# Antibody Mutations at the Interface with a HigA Antidote Protein

The target is a HigA-family addiction module antidote protein from Betaproteobacteria.

Target sequence: MQAARHPLPRAPGLPPGVSPRAPWHPGRFLRHNYLAPLGLSQSEAARRLGVSRRRLHELVQGQRDMTPDTAIRCALVFHSDANFWLALQAAWDSFYAWKQLRAQLAGSH

Starting antibody Fv, with heavy (HC) and light (LC) chains each numbered sequentially: VH: QITLKESGPTLVKPTQTLTLTCTVSGFSLTSSVVNWIRQPPGKALEWLGVIGYLGVANYNAAFMSRLTITKDNSKNQVVLTMNNMDPVDTATYYCARGRGGMIIGLYDYWGQGTLVTVSS VL: DIQMTQSPSSLSASVGDRVTITCKASQDVFNNLAWYQQKPGKAPKLLIYDATNRFTGVPDRFSGSGYGTDFTFTISSLQPEDIATYFCQQGLDPPYTFGQGTKLEIK

The predicted pose of the binder on its target:
């Protein structure tokens, strides 16, 4: 129903494309699949990516988004697909946006 | 359960090469990082280096010219080689697993340590 | 290199006392800070990681606090088995440096 202005369902099901379980934050993926295998410190990873140590620390702690800028830097340094990193961030964002909306709908209704 | 154990010579003469083996059990070297740390008598611990899952080692710059860390995943062994030993290198040598297996720079399980004395 | 300075270097306390040890990093290490216990003749044991988290099996009387450069380790009620040397360690930037240690004795 395009253009429909209906209120959201009182108890909607899982939206298509949203993970049914909490996904890994892209920073945790970076730490586990790139830093640990290569024995790289956070400081050395920050140096290679050309970002501040704080920016990398916050990323691997899950406190900062994998931005398009960071995704491009990861693709260049680790020879990975930049869209892969952005997809990890999208999975994280959609899961927590759904969790928050579901909680709001339960508390409001 | 999770264990690490250091083995090798306890007495080395100056200029000789030290080789220590860390044998691990209860976890896989294909999914855990392993560090070497030493403690000179009465002094602070010193980090020597780490080896990652893929066998890439990173070293303390103060030792990197004479230090090599390798591993054999199938034997559950991590090997430290340190050239040109000097009496100041007398210390207890430990291997340690990165926290949770994957964390670089923090250590959850340590071997018992082996004292290496460098003396004529 | 990031220098880790502990205070005090030694400490004598009675059973039941609250014990506090501090650690100062020469540069910001965020929460990349661990506390270890080392008993005579034994390997270190991890007590606290990421500045504030107790490792598995560590009693509730052990706690850590701080972020950045100033960190505190606390034993809320000292027990006889807590006789050991305690030290902090930063895990952010190699070489991963340790404090010189605090020797804790029961008196």

Every structure and effect described here comes from a computational prediction of the interface, not from measurement.

## The LC loops facing target Ser41, Gln42 and His57

Against the starting design, our first template, the LC P94T mutant wins on predicted affinity. In CDR-L3, LC Pro94 rests against target Ser41, which the threonine only grazes. Elsewhere, LC Leu92 gains a backbone-to-backbone hydrogen bond with target Ser43, while LC Asp93 loses its bond to that serine. HC Val50 and HC Ile104 pick up contacts with target Gly39 and Ala36, respectively. Removing the rigid proline ring may let the loop settle more favorably. This mutant becomes the template.

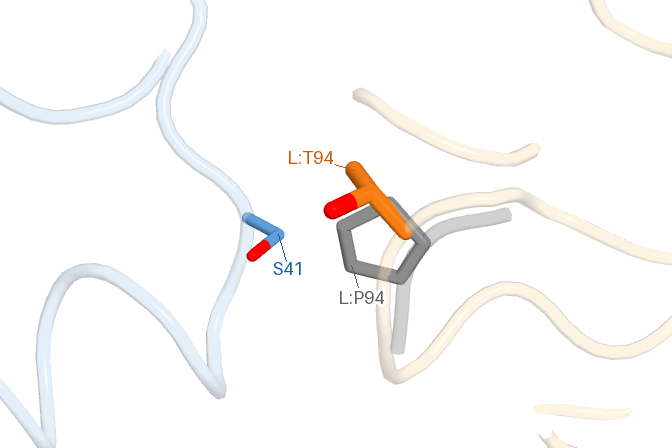
LC P94T beside target Ser41, with the old side chain in gray, the new one in orange and the target in blue. These views use one predicted model apiece and draw its polar contacts as dashes; a bond that most other predictions lack is treated as absent in the text.

LC N32L is expected to weaken binding. In CDR-L1, LC Asn32 hydrogen-bonds to target Gln42 and His57. Leucine is similar in size and touches the same residues, but its side chain cannot form hydrogen bonds. LC Leu92 also loses contact with target Gln42. New bonds from LC Asn31 to target His57 and from LC Asp93 to target Ser41 apparently fail to compensate, and the template keeps its asparagine.

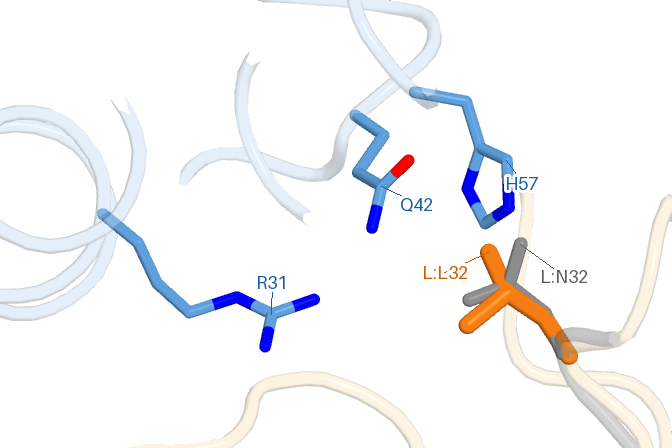
LC N32L with target Arg31, Gln42 and His57.

Comparing LC N32Q with the template gives a large predicted binding advantage to the template. Glutamine retains the amide that bonds to target Gln42 and His57, but carries it one methylene farther out. The mutant has no reliable modelled pose, so its contacts cannot be read. Together with the leucine result, this suggests that the site needs both a polar group and the reach of asparagine.

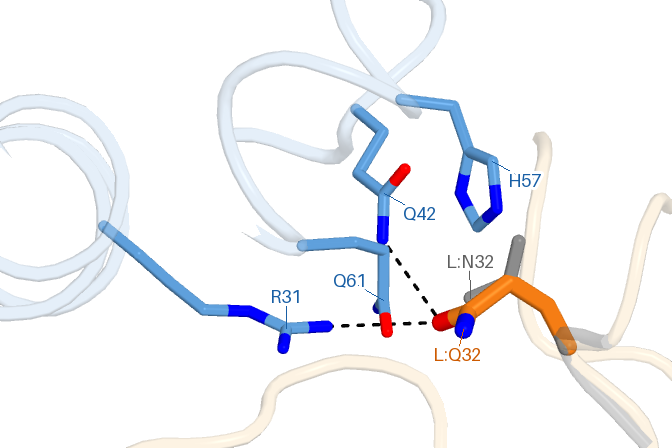
LC N32Q with target Arg31, Gln42, His57 and Gln61.

## CDR-H2 at target Pro37 and CDR-L3 at target Ser43

If we introduce HC Y53R, we see looser predicted binding. In CDR-H2, HC Tyr53 lies against target Ala36 and Pro37 and shares a backbone hydrogen bond with the proline. Arginine still touches target Pro37 and bonds to the backbone of target His32, but gives up the alanine contact and the original bond. HC Val50 also leaves target Gly39. A flexible, charged side chain seems a poor cover for this nonpolar patch of helix, and the mutation is dropped.

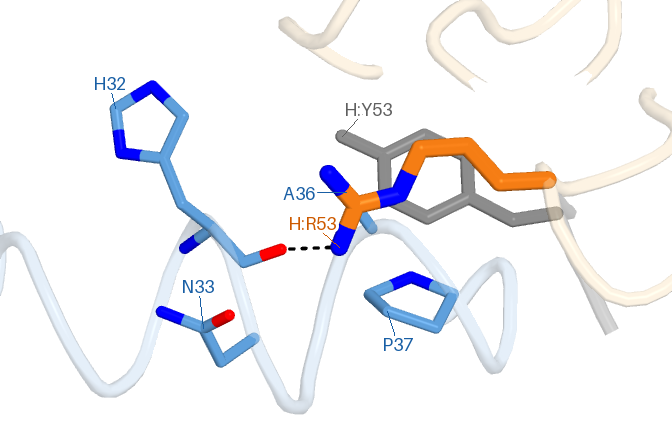
HC Y53R with target His32, Asn33, Ala36 and Pro37.

Against the template, the LC L92Y mutant loses heavily on predicted affinity. In CDR-L3, LC Leu92 leans on target Gln42 while its backbone hydrogen-bonds to target Ser43. With tyrosine, the complex cannot be modelled with confidence. The site may have no suitable place for a hydroxyl at the end of a rigid ring, though there are no contacts to confirm this. Leucine stays.

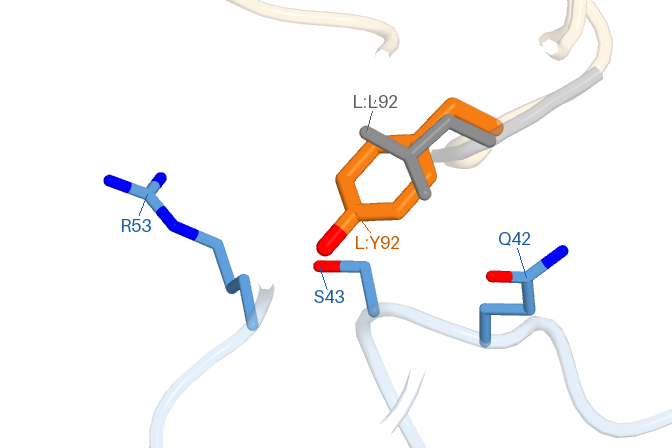
LC L92Y with target Gln42, Ser43 and Arg53.

HC Y53I is expected to leave binding about as it is. Isoleucine keeps the tyrosine's contact with target Ala36 and no longer packs against target Pro37, although its backbone bonds to both. HC Met102 gains contact with target Ala36, and HC Val50 loses target Gly39. An aromatic ring therefore appears dispensable if another hydrophobic side chain covers the alanine. A tie leaves the template unchanged.

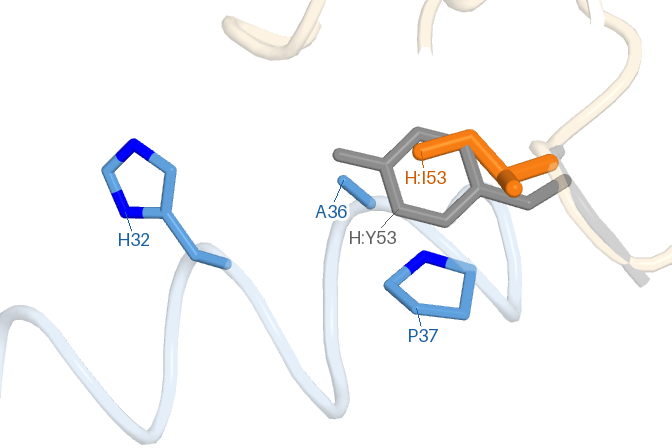
HC Y53I with target His32, Ala36 and Pro37.

Between LC L92R and the template, computed binding strongly favors the template. No trustworthy pose emerges to show what becomes of the leucine's contacts with target Gln42 and Ser43. Arginine brings a long, positively charged side chain near target Arg53, so repulsion and the cost of burying a charge are plausible causes.

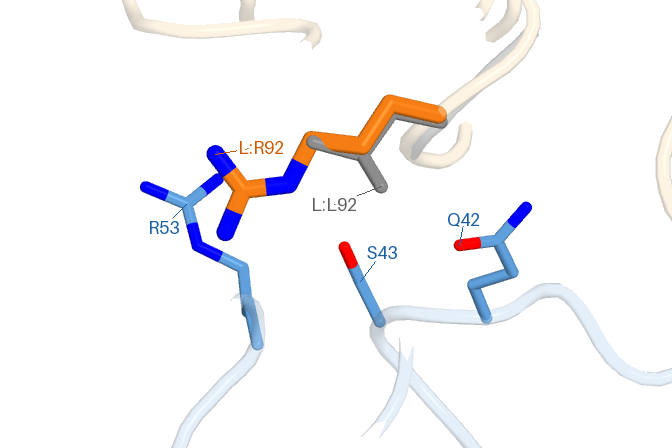
LC L92R laid onto the template's pose, with target Gln42, Ser43 and Arg53.

## The HC loops around target Gly39 and CDR-L1 along target Arg53 to His57

If we introduce HC I104V, we see much tighter predicted binding. In CDR-H3, HC Ile104 touches target Ala36 in the helix and target Gly39 and Leu40 in the adjoining loop. Valine, also β-branched but one carbon smaller, keeps the loop contacts and lets go of the alanine. The contacts alone do not explain so large a gain, although the smaller side chain may fit with less strain. The template now carries HC I104V together with LC P94T.

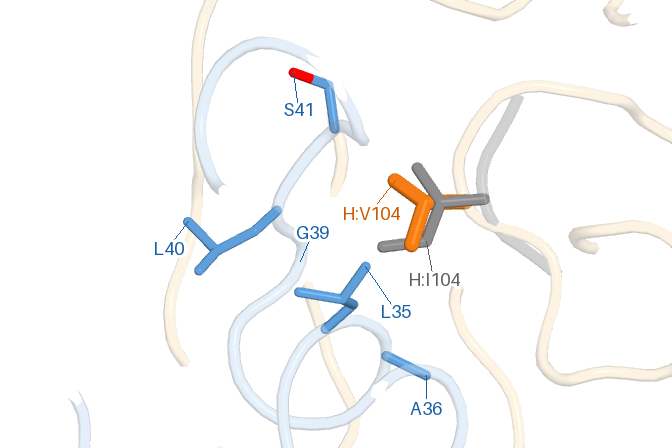
HC I104V with target Leu35, Ala36, Gly39, Leu40 and Ser41.

Against this new template, the HC L54M mutant ties on predicted affinity. At this CDR-H2 position, leucine and methionine each rest on target Pro37 and form a backbone hydrogen bond with it. That bond needs no particular side chain, and the two hydrophobic residues seem to cover the proline equally well. Leucine is retained.

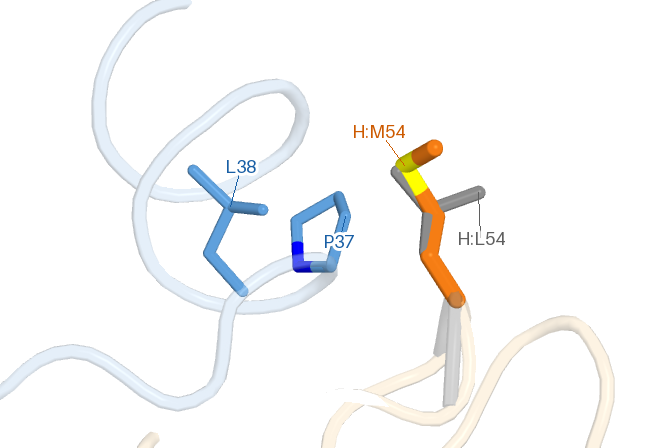
HC L54M with target Pro37 and Leu38.

LC F30T is expected to weaken binding greatly. In CDR-L1, LC Phe30 spreads across target Arg53, Arg54 and His57. Threonine touches only the latter two, adding a hydrogen bond to the histidine. Other LC contacts appear: LC Asn31 with target His57, LC Tyr67 with target Arg54, and LC Asp93 with target Ser43. Meanwhile, LC Leu92 loses a backbone bond to that serine, and HC Val50 loses target Gly39. Aromatic rings pack well against arginine and histidine, and these scattered gains probably cannot replace such a broad surface. The template keeps phenylalanine.

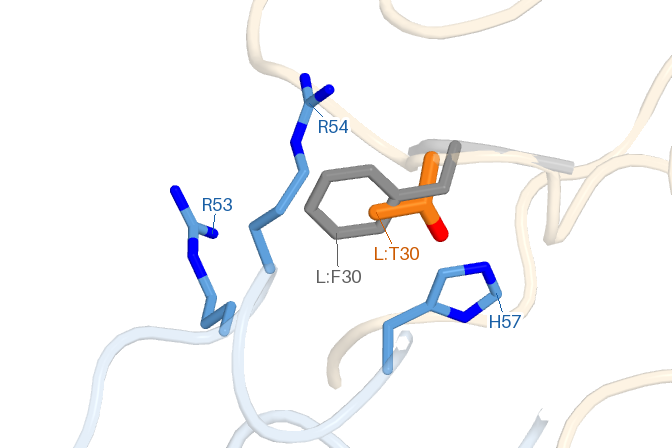
LC F30T with target Arg53, Arg54 and His57.

For HC G55L versus the template, the predicted binding advantage goes to the template. HC Gly55 in CDR-H2 only brushes target Pro37, and leucine finds no lasting contact. HC Tyr53 loses a backbone bond that it makes to target Ala36 in this template, and HC Val104 trades target Leu40 for Ala36. Glycine allows backbone angles that other residues disfavor, so it may serve to shape the loop.

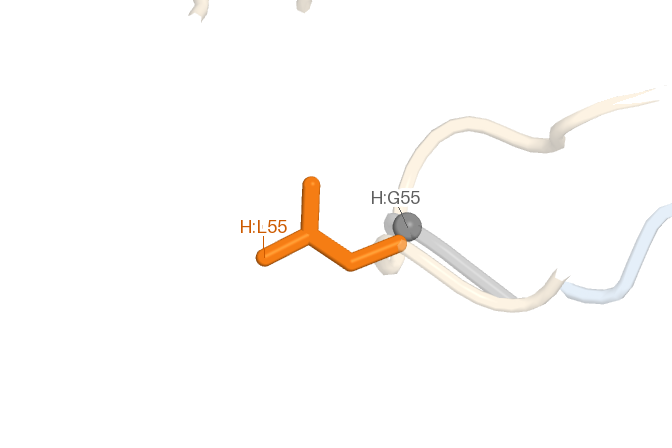
HC G55L, with no target residue near enough to be drawn.

If we introduce LC F30E, we see far looser predicted binding. Glutamate could in principle pair with target Arg53 or Arg54, but the mutation removes the ring that covers them and target His57, and the resulting pose is too uncertain to interpret. As with threonine, lost packing is a likely cause. A complementary charge does not appear to be enough.

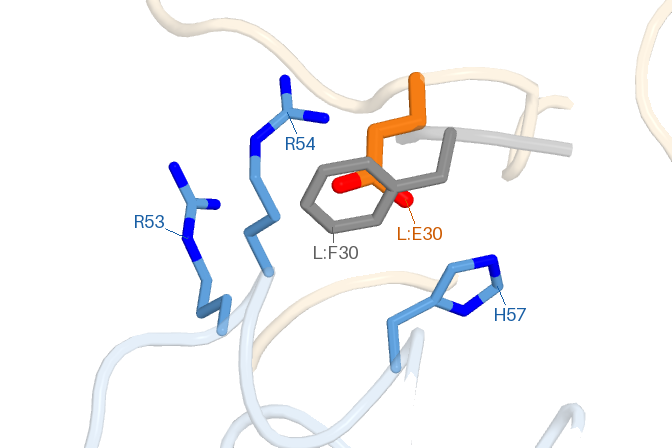
LC F30E with target Arg53, Arg54 and His57.

Against the template, the HC Y53V mutant loses on modelled affinity. Valine preserves the backbone bonds to target Ala36 and Pro37, but its side chain touches only the proline. HC Met102 and HC Val104 gain contact with the alanine, apparently without making up the difference. Tyrosine and isoleucine both pack against target Ala36, whereas arginine and valine do not, which suggests that this contact matters at HC position 53.

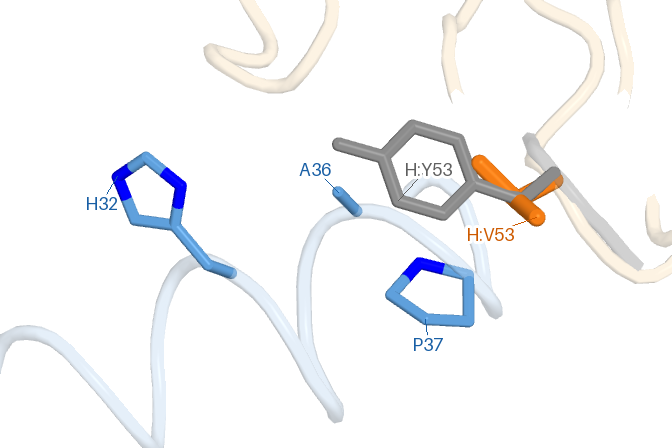
HC Y53V with target His32, Ala36 and Pro37.

## The loops around target Arg31, Arg53 and Arg54

HC M102D is expected to improve binding. In CDR-H3, HC Met102 simply lies against target His32. Aspartate keeps that contact, hydrogen-bonds to the histidine and forms a salt bridge with target Arg31. Farther off, HC Val104 gains target Ala36, LC Asn31 bonds to target Gln61, and HC Val50 loses target Gly39. The benefit probably comes from adding a complementary charge while preserving the existing packing. HC M102D joins the template.

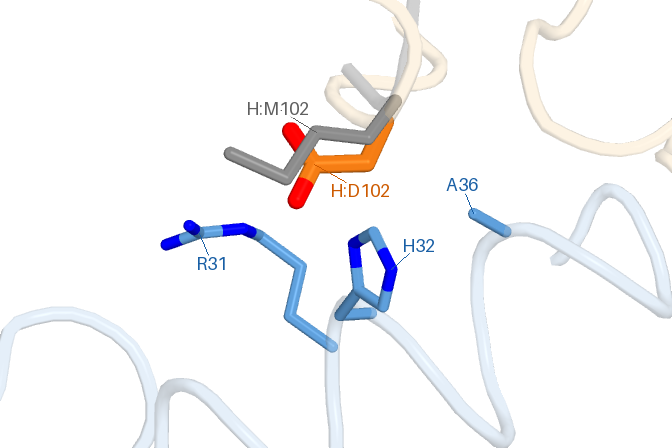
HC M102D with target Arg31, His32 and Ala36.

LC L92F versus the updated template is a tie in predicted binding. Here LC Leu92 touches target Arg53 as well as Gln42. Phenylalanine keeps these contacts and also rests on target Ser43. It retains the backbone-to-backbone bond with that serine but loses the other backbone bond, while LC Asp93 gains a bond to the same residue. Since this ring is tolerated, the hydroxyl looks more responsible than bulk for the tyrosine result, although the templates differ. Leucine remains.

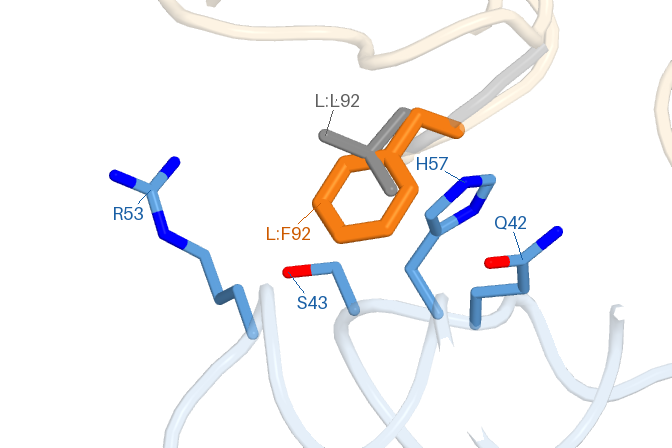
LC L92F with target Gln42, Ser43, Arg53 and His57.

If we introduce HC S32N, predicted binding holds steady. Neither serine nor asparagine makes a persistent target contact from this CDR-H1 position. Exchanging small polar residues here seems to matter little, and the mutation is not carried forward.

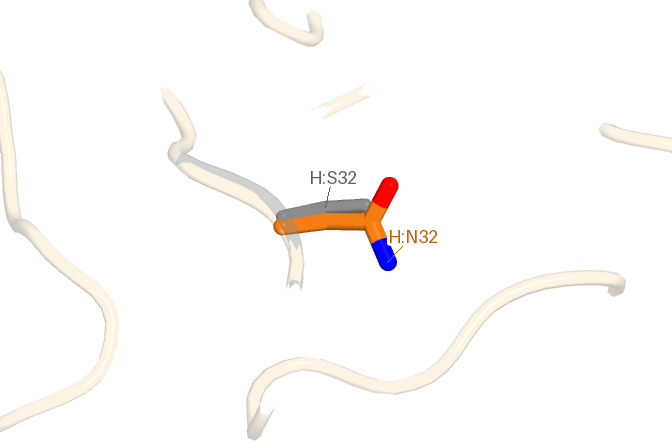
HC S32N, with no target residue close enough to appear.

Against the template, the LC L92N mutant loses on computed affinity. Asparagine hydrogen-bonds to target Ser43 and Arg53, but gives up the leucine's packing against target Gln42 and Arg53 and its backbone-to-backbone bond with the serine. Bonds from LC Gln27 to target Arg53 and from LC Asn31 to target Gln61 also disappear, as does the contact of HC Val104 with target Ala36. The mutants at this position together suggest a preference for a wholly nonpolar side chain, despite its polar neighbors.

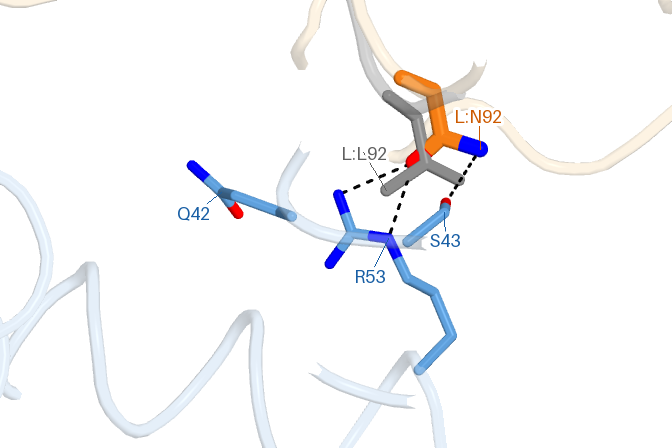
LC L92N with target Gln42, Ser43 and Arg53.

LC D28T is expected to leave binding essentially unchanged. In CDR-L1, LC Asp28 forms a salt bridge with target Arg54, whereas threonine merely skims target Arg53. The contacts do not show why losing the bridge costs so little; perhaps water competes well for these charges. The template keeps aspartate.

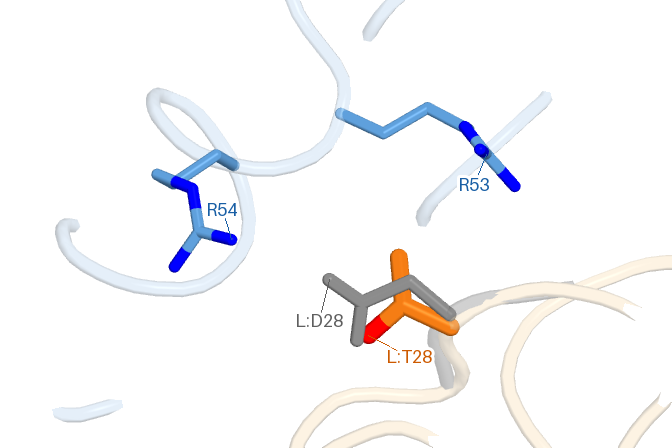
LC D28T with target Arg53 and Arg54.

## The interface as a whole

The best design combines LC P94T, HC I104V and HC M102D, and is predicted to bind far better than the starting Fv, with a confidently modelled interface.

Its sequence is: VH: QITLKESGPTLVKPTQTLTLTCTVSGFSLTSSVVNWIRQPPGKALEWLGVIGYLGVANYNAAFMSRLTITKDNSKNQVVLTMNNMDPVDTATYYCARGRGGDIVGLYDYWGQGTLVTVSS VL: DIQMTQSPSSLSASVGDRVTITCKASQDVFNNLAWYQQKPGKAPKLLIYDATNRFTGVPDRFSGSGYGTDFTFTISSLQPEDIATYFCQQGLDTPYTFGQGTKLEIK

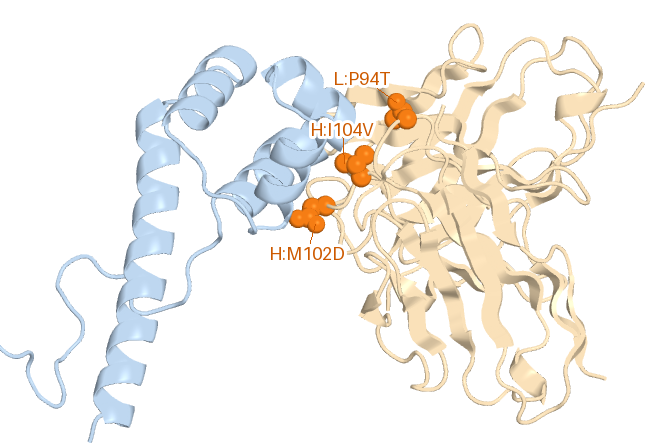
The whole final complex, with the target in pale blue, the binder in pale orange and the side chains changed by LC P94T, HC I104V and HC M102D as orange spheres.

Along target Arg31 to Leu40, the predictions favor aspartate at HC 102, facing target Arg31 and His32, and a compact valine at HC 104, against target Gly39 and Leu40. CDR-H2 holds the target backbone through hydrogen bonds. It does best with tyrosine or isoleucine at HC 53 to cover target Ala36, leucine or methionine at HC 54, and glycine at HC 55.

On the LC side, they favor a broad phenylalanine ring at LC 30 across target Arg53, Arg54 and His57, and the short amide of asparagine at LC 32 for target Gln42 and His57. LC 92 suits nonpolar leucine or phenylalanine, and LC 94 does better with threonine than with proline. The salt bridge from LC 28 appears optional, and HC 32 accepts serine or asparagine.

The predictions weigh most heavily against threonine or glutamate at LC 30, glutamine at LC 32, and tyrosine or arginine at LC 92. They also disfavor leucine at LC 32 or HC 55, asparagine at LC 92, and arginine or valine at HC 53. On this target, they favor new charges and hydrogen bonds where the packing already in place is preserved.